Interviewer: What is the target, and where does the binder sit?

Designer: It is a SipL SPOCS domain-containing protein from Bacillota, possibly just one domain of it. A 93-residue minibinder lays its strands against a largely nonpolar patch of strands and loops. All structures and outcomes here come from computation, with nothing measured in a lab.

Interviewer: The target sequence is: MVEKGILTGFSFRESFITPLFIINTPVLLAEMNLRIDDAEDRVWLNGMVNWAVVAPEAAGTVDLLFEILRENTLIYSIAQSASYYPGGVLLLNAQLQHVDDNPLAGGGVIPAPVRYQLRVTPLSVPSGVQVATVSQTFVASELKATEL

The starting binder is: SPPRLAFAVAKVEDKDGKEITAAFLIQKDGDEAEVLVANIDGKVYKAKKDLSAKAKLKDGGDEVELEITLKNDADKKKLKDDTKVIAKVYPIN

Folding the sequences together gives this model.
């Protein structure tokens, strides 16, 4: 059987000039609402985060968890580790792609706003190491599958 | 062309003379620069809300002279008033 996806909703956030330092607590990077008009629709989520380790004084490793949440529930994550040497700025890119096949969690009154969040959680950041996000993009696409 | 971003890193003294590391995000515009946000001794300070800063690029843009005043009275112990430092610039782009 062959199906096609019809785009029925679209939401995105981009930031090129809102860098945030990451210290020891989760940091919300982007938040958007998508109005779901069919409980059977799926949401294709795309995230990209440019981040950096800034001029560390010693070699080490930073571990971050990049997270996608739906209505405060974690639905997808990737971990990224970066090894660094003293001096300079290490620039890094994290990419997240996920299909949420149950955006209303099996219920709800349609049409329903669904909130998606892109978040970063420090898993290991050595003391005194400066870590920051630089820019991010977060996209939610509601897709209805129909038979051809 | 898009605005250029860079990190600026310096060591500064607190009011007790203890050395602490500060990192700044700056936006460059020719020979001018603007501080957007800082991490000073593990706390984040947003420009205009949490700190006031003057920034001037030096040495062909490889350094930035920063004059920093923290606005919150509880945080004034972190830096001497009108702290002035030369920070090394690390381009992001």
């Amino acid at each position: 059987m062959v199906e096609k996806g019809i785009l029925t909703g679209f939401s995105f956030r981009e930031s090129f000039i809102t860098p945030l330092f990451i210290i020891n607590t989760p940091v919300l990077l982007a938040e958007m609402n998508l109005r779901i008009d069919d409980a059977e629709d799926r949401v294709w989520l795309n995230g990209m985060v440019n981040w950096a380790v800034v001029a560390p004084e010693a070699a080490g490793t930073v571990d971050l968890l990049f997270e996608i949440l739906r209505e405060n529930t974690l639905i997808y994550s990737i971990a990224q580790s970066a090894s660094y040497y003293p001096g300079g700025v290490l620039l890094l890119n994290a990419q997240l792609q996920h299909v949420d096949d149950n955006p209303l969690a099996g219920g709800g009154v349609i049409p329903a706003p669904v909130r998606y969040q892109l978040r970063v959680t420090p898993l290991s950041v050595p003391s005194g190491v400066q870590v920051a996000t630089v820019s991010q993009t977060f996209v939610a696409s509601e897709l209805k599958a129909t038979e051809l | 062309s898009p605005p250029r971003l860079a990190f600026a890193v310096a060591k500064v003294e607190d009011k007790d003379g203890k050395e602490i590391t500060a990192a700044f995000l700056i936006q460059k515009d020719g020979d001018e620069a603007e501080v957007l946000v800082a991490n000073i001794d593990g706390k984040v300070y947003k420009a205009k809300k949490d700190l006031s800063a003057k920034a001037k690029l030096k040495d062909g843009g490889d350094e930035v002279e920063l004059e920093i005043t923290l606005k919150n009275d509880a945080d004034k112990k972190k830096l001497k008033d009108d702290t002035k430092v030369i920070a090394k610039v690390y381009p992001i782009n």

Is swapping the binder's L to M at position 25 predicted to make binding worse?

Designer: No, better, so it stays. On strand 2, L25 touches the target's P19. Methionine keeps that contact and reaches target V134, probably because it is longer and more flexible. Binder L36 and V37 also meet P19.

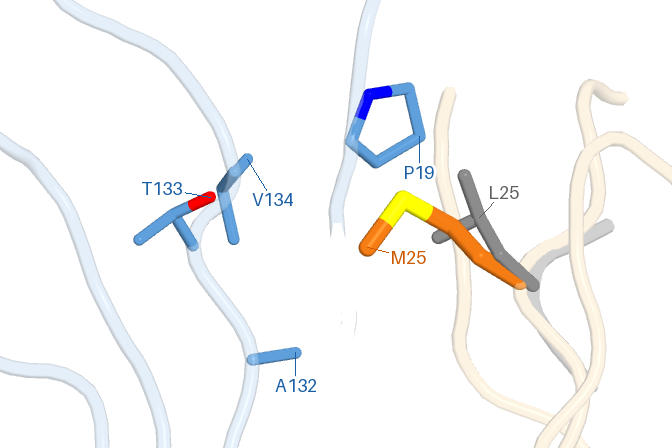
L to M at position 25 near P19 and V134, with the old side chain gray, the new one orange and target residues blue. Only one of the repeated predictions is pictured each time, with dashes for its possible hydrogen bonds; the discussion ignores those that don't recur across predictions.

Interviewer: With F to V at position 7, is the modelled binding tighter or looser than for the best design so far?

Designer: Far tighter, and the swap is kept. On strand 1, F7 touches target F21, A52, V54, V89, A132 and V134, while valine retains only F21 and V54. But binder M25 now reaches F21, and Y90 reaches V54. The ring may have been crowding the interface.

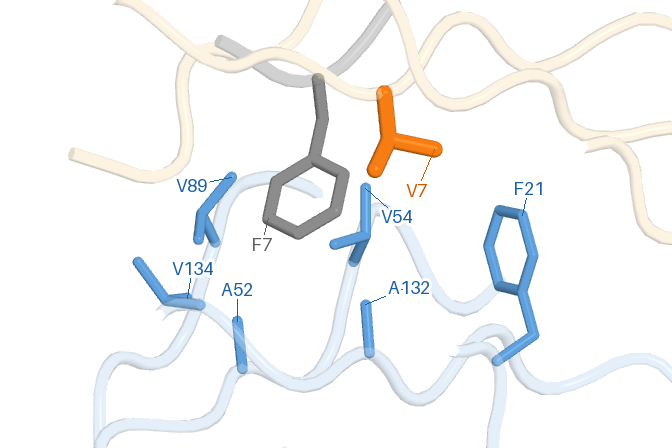
F to V at position 7, with target F21, A52, V54, V89, A132 and V134.

Interviewer: Does I to F at position 92 tighten or loosen the modelled complex?

Designer: It loosens it greatly, so isoleucine stays. From a binder loop, I92 rests against target A52 and V134. With phenylalanine, the binder cannot be placed reliably, suggesting too little room for a rigid ring.

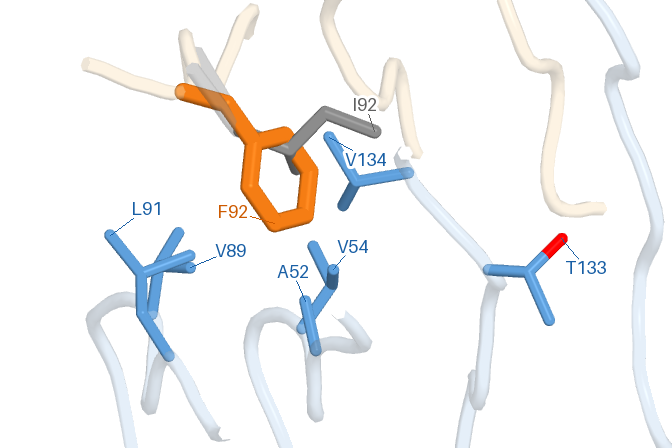
I to F at position 92, laid onto the earlier pose, with target A52 and V134.

Interviewer: What is the predicted net effect of M to W at position 25?

Designer: A large loss, and methionine stays. Tryptophan keeps the contacts with target P19 and F21 and adds V54 and A132. However, binder V7 and A23 lose F21, and binder K11 loses its salt bridge to target E57. The big ring seems to gain contacts at its neighbours' expense.

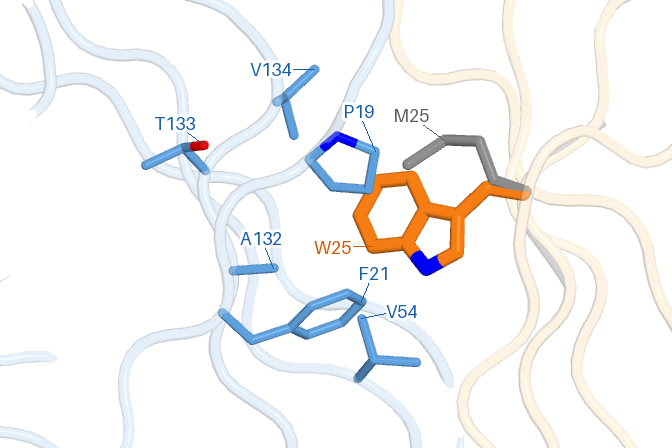
M to W at position 25, with the old binder laid onto the new pose, near target P19, F21, V54 and A132.

Interviewer: Would I to V at position 68 strengthen the predicted grip?

Designer: No, it stays roughly where it was, and I68 remains. Neither side chain makes lasting contact with the target from strand 6, so trimming a methyl group probably matters little.

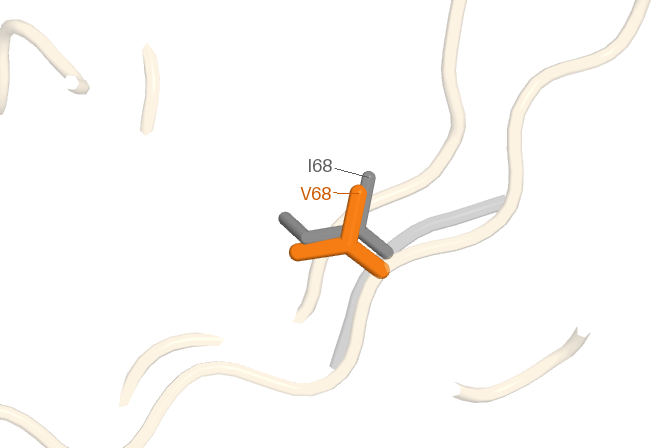
I to V at position 68, with no target residue close enough to draw.

Interviewer: Is M to V at position 25 predicted to be better, worse or the same?

Designer: Far worse, so it is dropped. Methionine touches target P19 and F21, whereas valine leaves the binder's placement uncertain. Valine may be too short and tryptophan too bulky, with leucine workable and methionine fitting best.

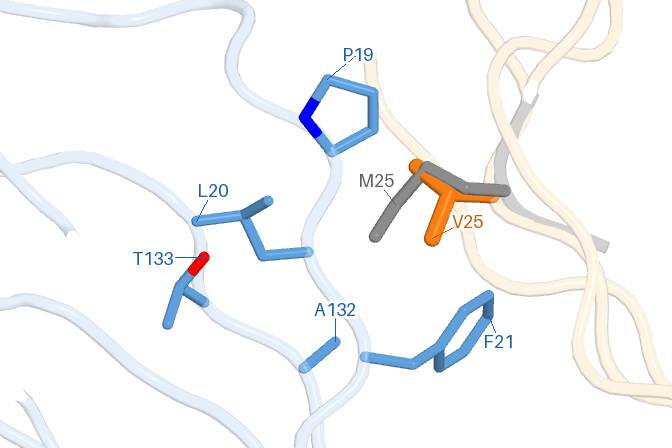
M to V at position 25, laid onto the earlier pose, with target P19 and F21.

Interviewer: Are P to L at position 3 and Q to E at position 27, together, expected to bind worse?

Designer: No, about equally, and neither is kept. The binder's loop residue P3 touches target F16 and I17, while Q27 on strand 2 grazes I17. Neither replacement holds a contact, though binder V9 and Y90 pick up target P56. That edge of the site appears dispensable, or its loss is offset.

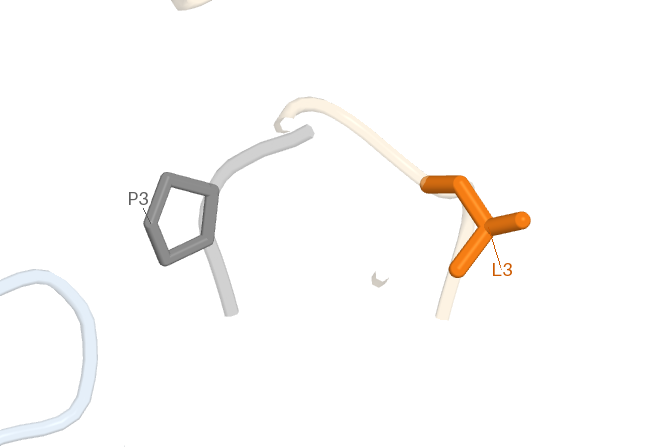
P to L at position 3, with the old binder laid onto the new pose and no target residue close enough to draw.

Interviewer: Does A to D at position 23 give tighter or looser predicted binding?

Designer: Far looser, so alanine stays. On strand 2, A23 nestles against target F21 and Q130. Aspartate yields no dependable arrangement, plausibly because it forces a larger, charged group against the aromatic ring.

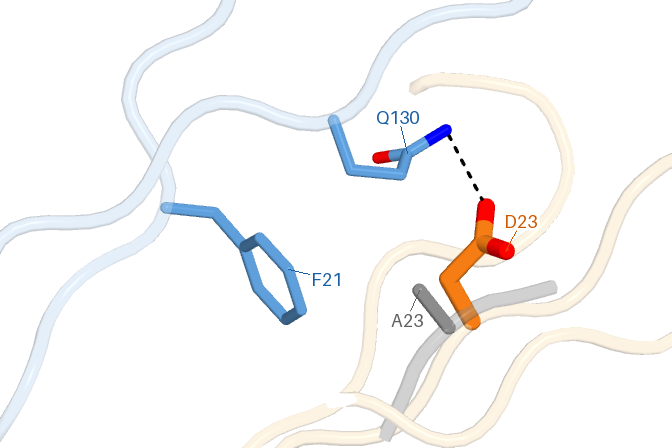
A to D at position 23, with target F21 and Q130.

Interviewer: Does P to I at position 91 tighten or loosen the computed complex?

Designer: Neither appreciably, so proline remains. Both residues only brush target V89 from strand 7, which may explain why the extra nonpolar bulk earns nothing.

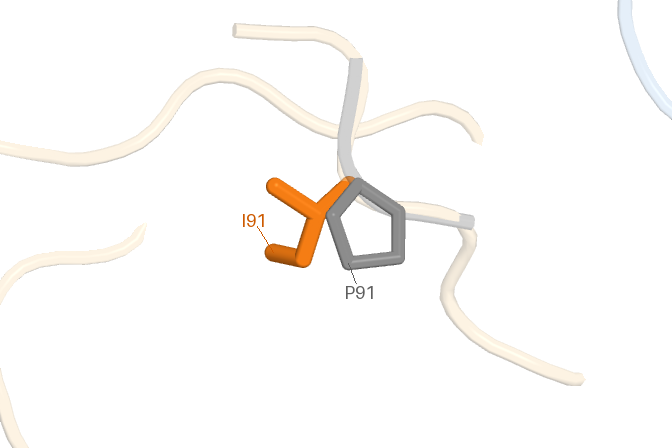
P to I at position 91, with no target residue close enough to draw.

Interviewer: What net effect is predicted for V to M at position 7?

Designer: A gain, and it is carried forward. Methionine keeps valine's contacts with target F21 and V54 and extends to Q130. Binder V9 gains target P56 and Q130, and M25 gains A132, although Y90 loses A55 and G88. A flexible chain seems to supply reach without phenylalanine's crowding.

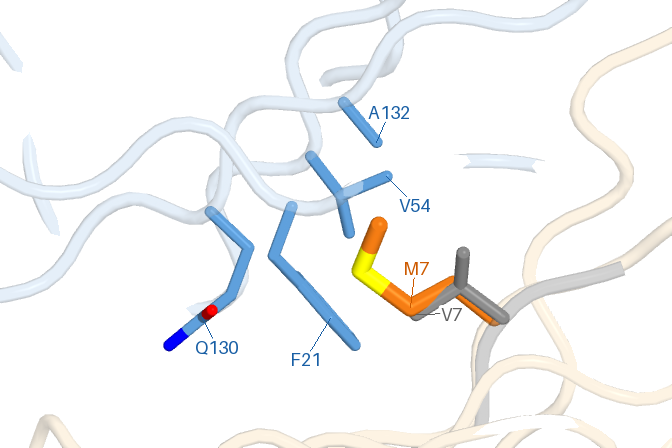
V to M at position 7, with target F21, V54, Q130 and A132.

Interviewer: Would K to A at position 49, with P to K at position 91, strengthen the modelled grip?

Designer: No, it weakens greatly, and both are discarded. The binder's loop residue K49 has no lasting target contact, and P91 only skims target V89 and L91. After the swaps, no reliable complex emerges. Those faint contacts don't explain it, and neither swap can be singled out.

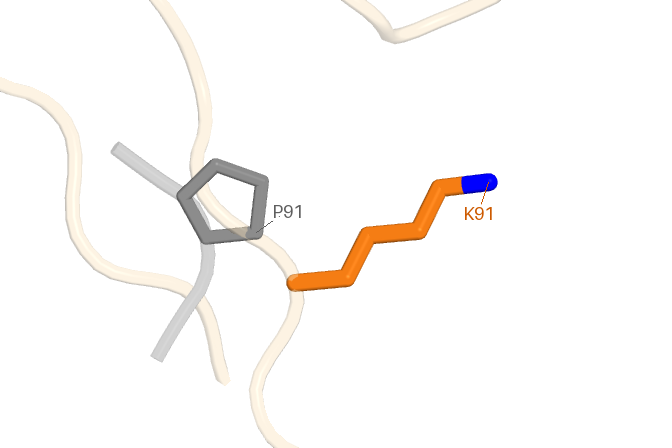
P to K at position 91, with no target residue close enough to draw.

Interviewer: Is G to A at position 42 better, worse or the same in the prediction?

Designer: Far worse, so glycine stays. G42 lies in a binder loop and grazes target I23, which alanine does not. The binder shifts, its V9 losing target Q130 and its Y90 losing P56 and V89. Perhaps the loop needs a backbone shape that glycine adopts more easily.

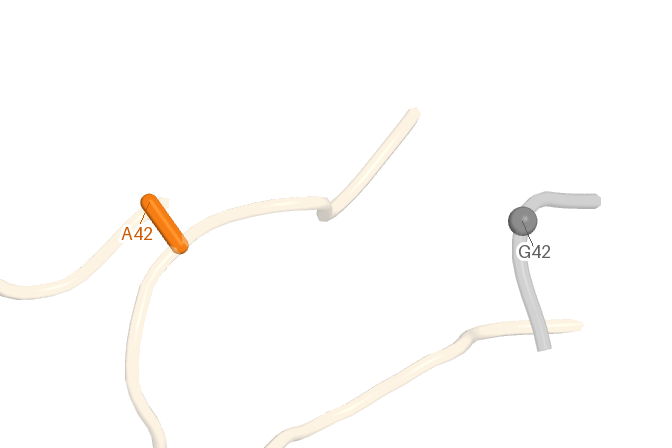
G to A at position 42, with the old binder laid onto the new pose and no target residue close enough to draw.

Interviewer: Is M to N at position 7 expected to bind worse?

Designer: Yes, far worse, and it is set aside. Methionine lies against target F21, V54 and Q130, while asparagine leaves the binder without a convincing placement. Its polar amide probably suits this greasy spot less than any of the nonpolar side chains tried.

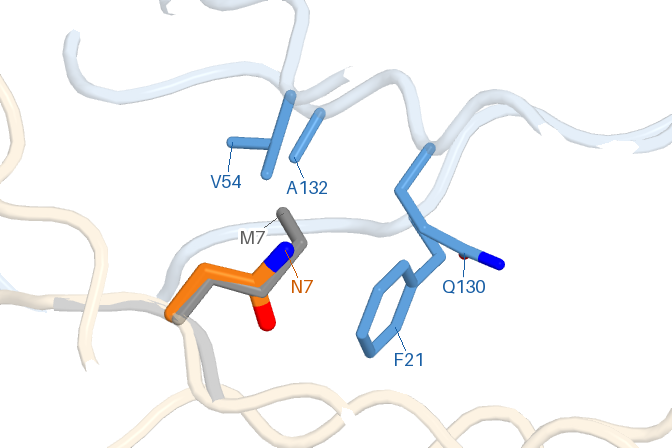
M to N at position 7, laid onto the earlier pose, with target F21, V54 and Q130.

Interviewer: With V to A at position 37 and V to S at position 44, is predicted binding tighter or looser?

Designer: Tighter, and both are kept. On strand 3, V37 touches target F21, while alanine touches P19 as well. On strand 4, serine brushes target F21 and I23, just as valine does. Binder K46 gains target L20, I92 trades target V134 for L91, and V9 loses Q130. Smaller side chains may let the target's loop settle closer, but the credit belongs to the pair.

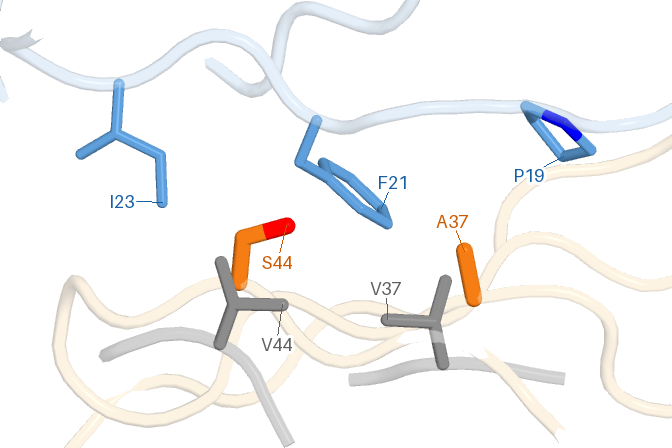
V to A at position 37 and V to S at position 44, with target P19, F21 and I23.

Interviewer: Does N to F at position 39 tighten or loosen the modelled complex?

Designer: It loosens it greatly, so asparagine stays. From strand 3, N39 touches target F21 and I23 and hydrogen-bonds to Q130. With phenylalanine, no trustworthy arrangement appears. The ring cannot make that bond and may also be too large.

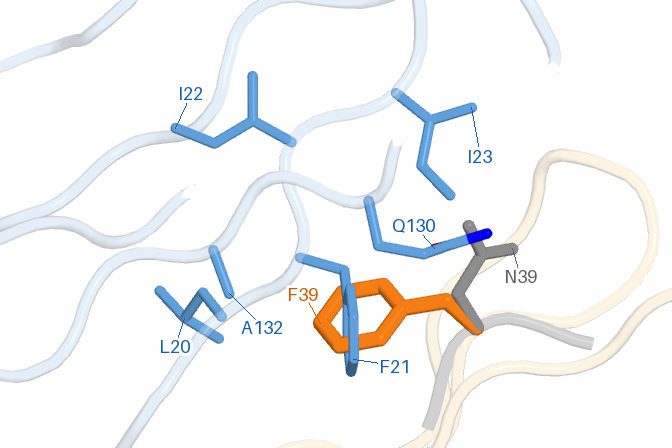
N to F at position 39, laid onto the earlier pose, with target F21, I23 and Q130.

Interviewer: What is the predicted net effect of F to Y at position 24?

Designer: Essentially none, so phenylalanine remains. Either ring on strand 2 makes only glancing contact with target F21, and the added hydroxyl apparently contributes little.

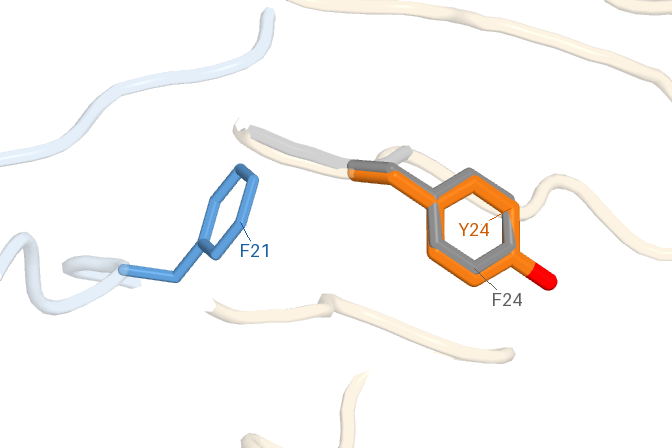
F to Y at position 24, with target F21.

Interviewer: Which design comes out best overall?

Designer: The one from the step that brings in A37 and S44, which also carries M7 and M25. It is predicted to bind far better than the start, with a confidently modelled interface.

Its sequence is: SPPRLAMAVAKVEDKDGKEITAAFMIQKDGDEAEVLAANIDGKSYKAKKDLSAKAKLKDGGDEVELEITLKNDADKKKLKDDTKVIAKVYPIN

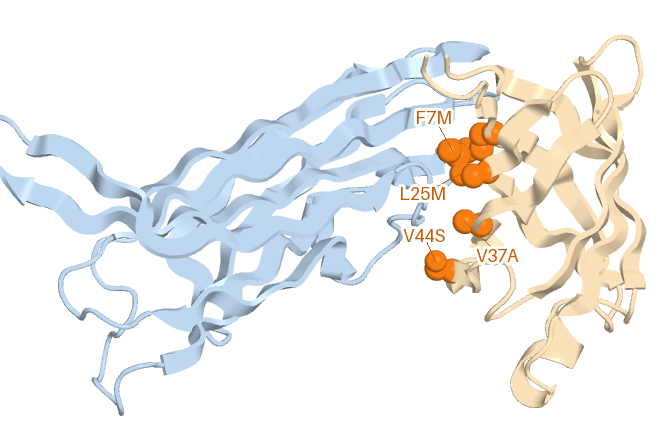
The final complex, with the target pale blue, the binder pale orange and side chains that differ from the start as orange spheres.

Interviewer: So what does this target want from a binder?

Designer: The predictions favor a close, mostly nonpolar fit around target F21. Flexible methionines suit binder positions 7 and 25, the first reaching target V54 and Q130, the second P19 and A132. Alanine suits position 23, as does the small pair A37 and S44. Binder N39 supplies a hydrogen bond to target Q130, Y90 covers target V54, P56 and V89, and I92 meets target A52 and L91. Glycine is favored at binder position 42.

On the binder, the predictions argue against large rings at 7, 25, 39 and 92, asparagine at 7, aspartate at 23, a side chain as short as valine at 25, and A49 combined with K91. A residue that touches more of the target does not necessarily improve predicted binding, so leave its neighbours room to fit.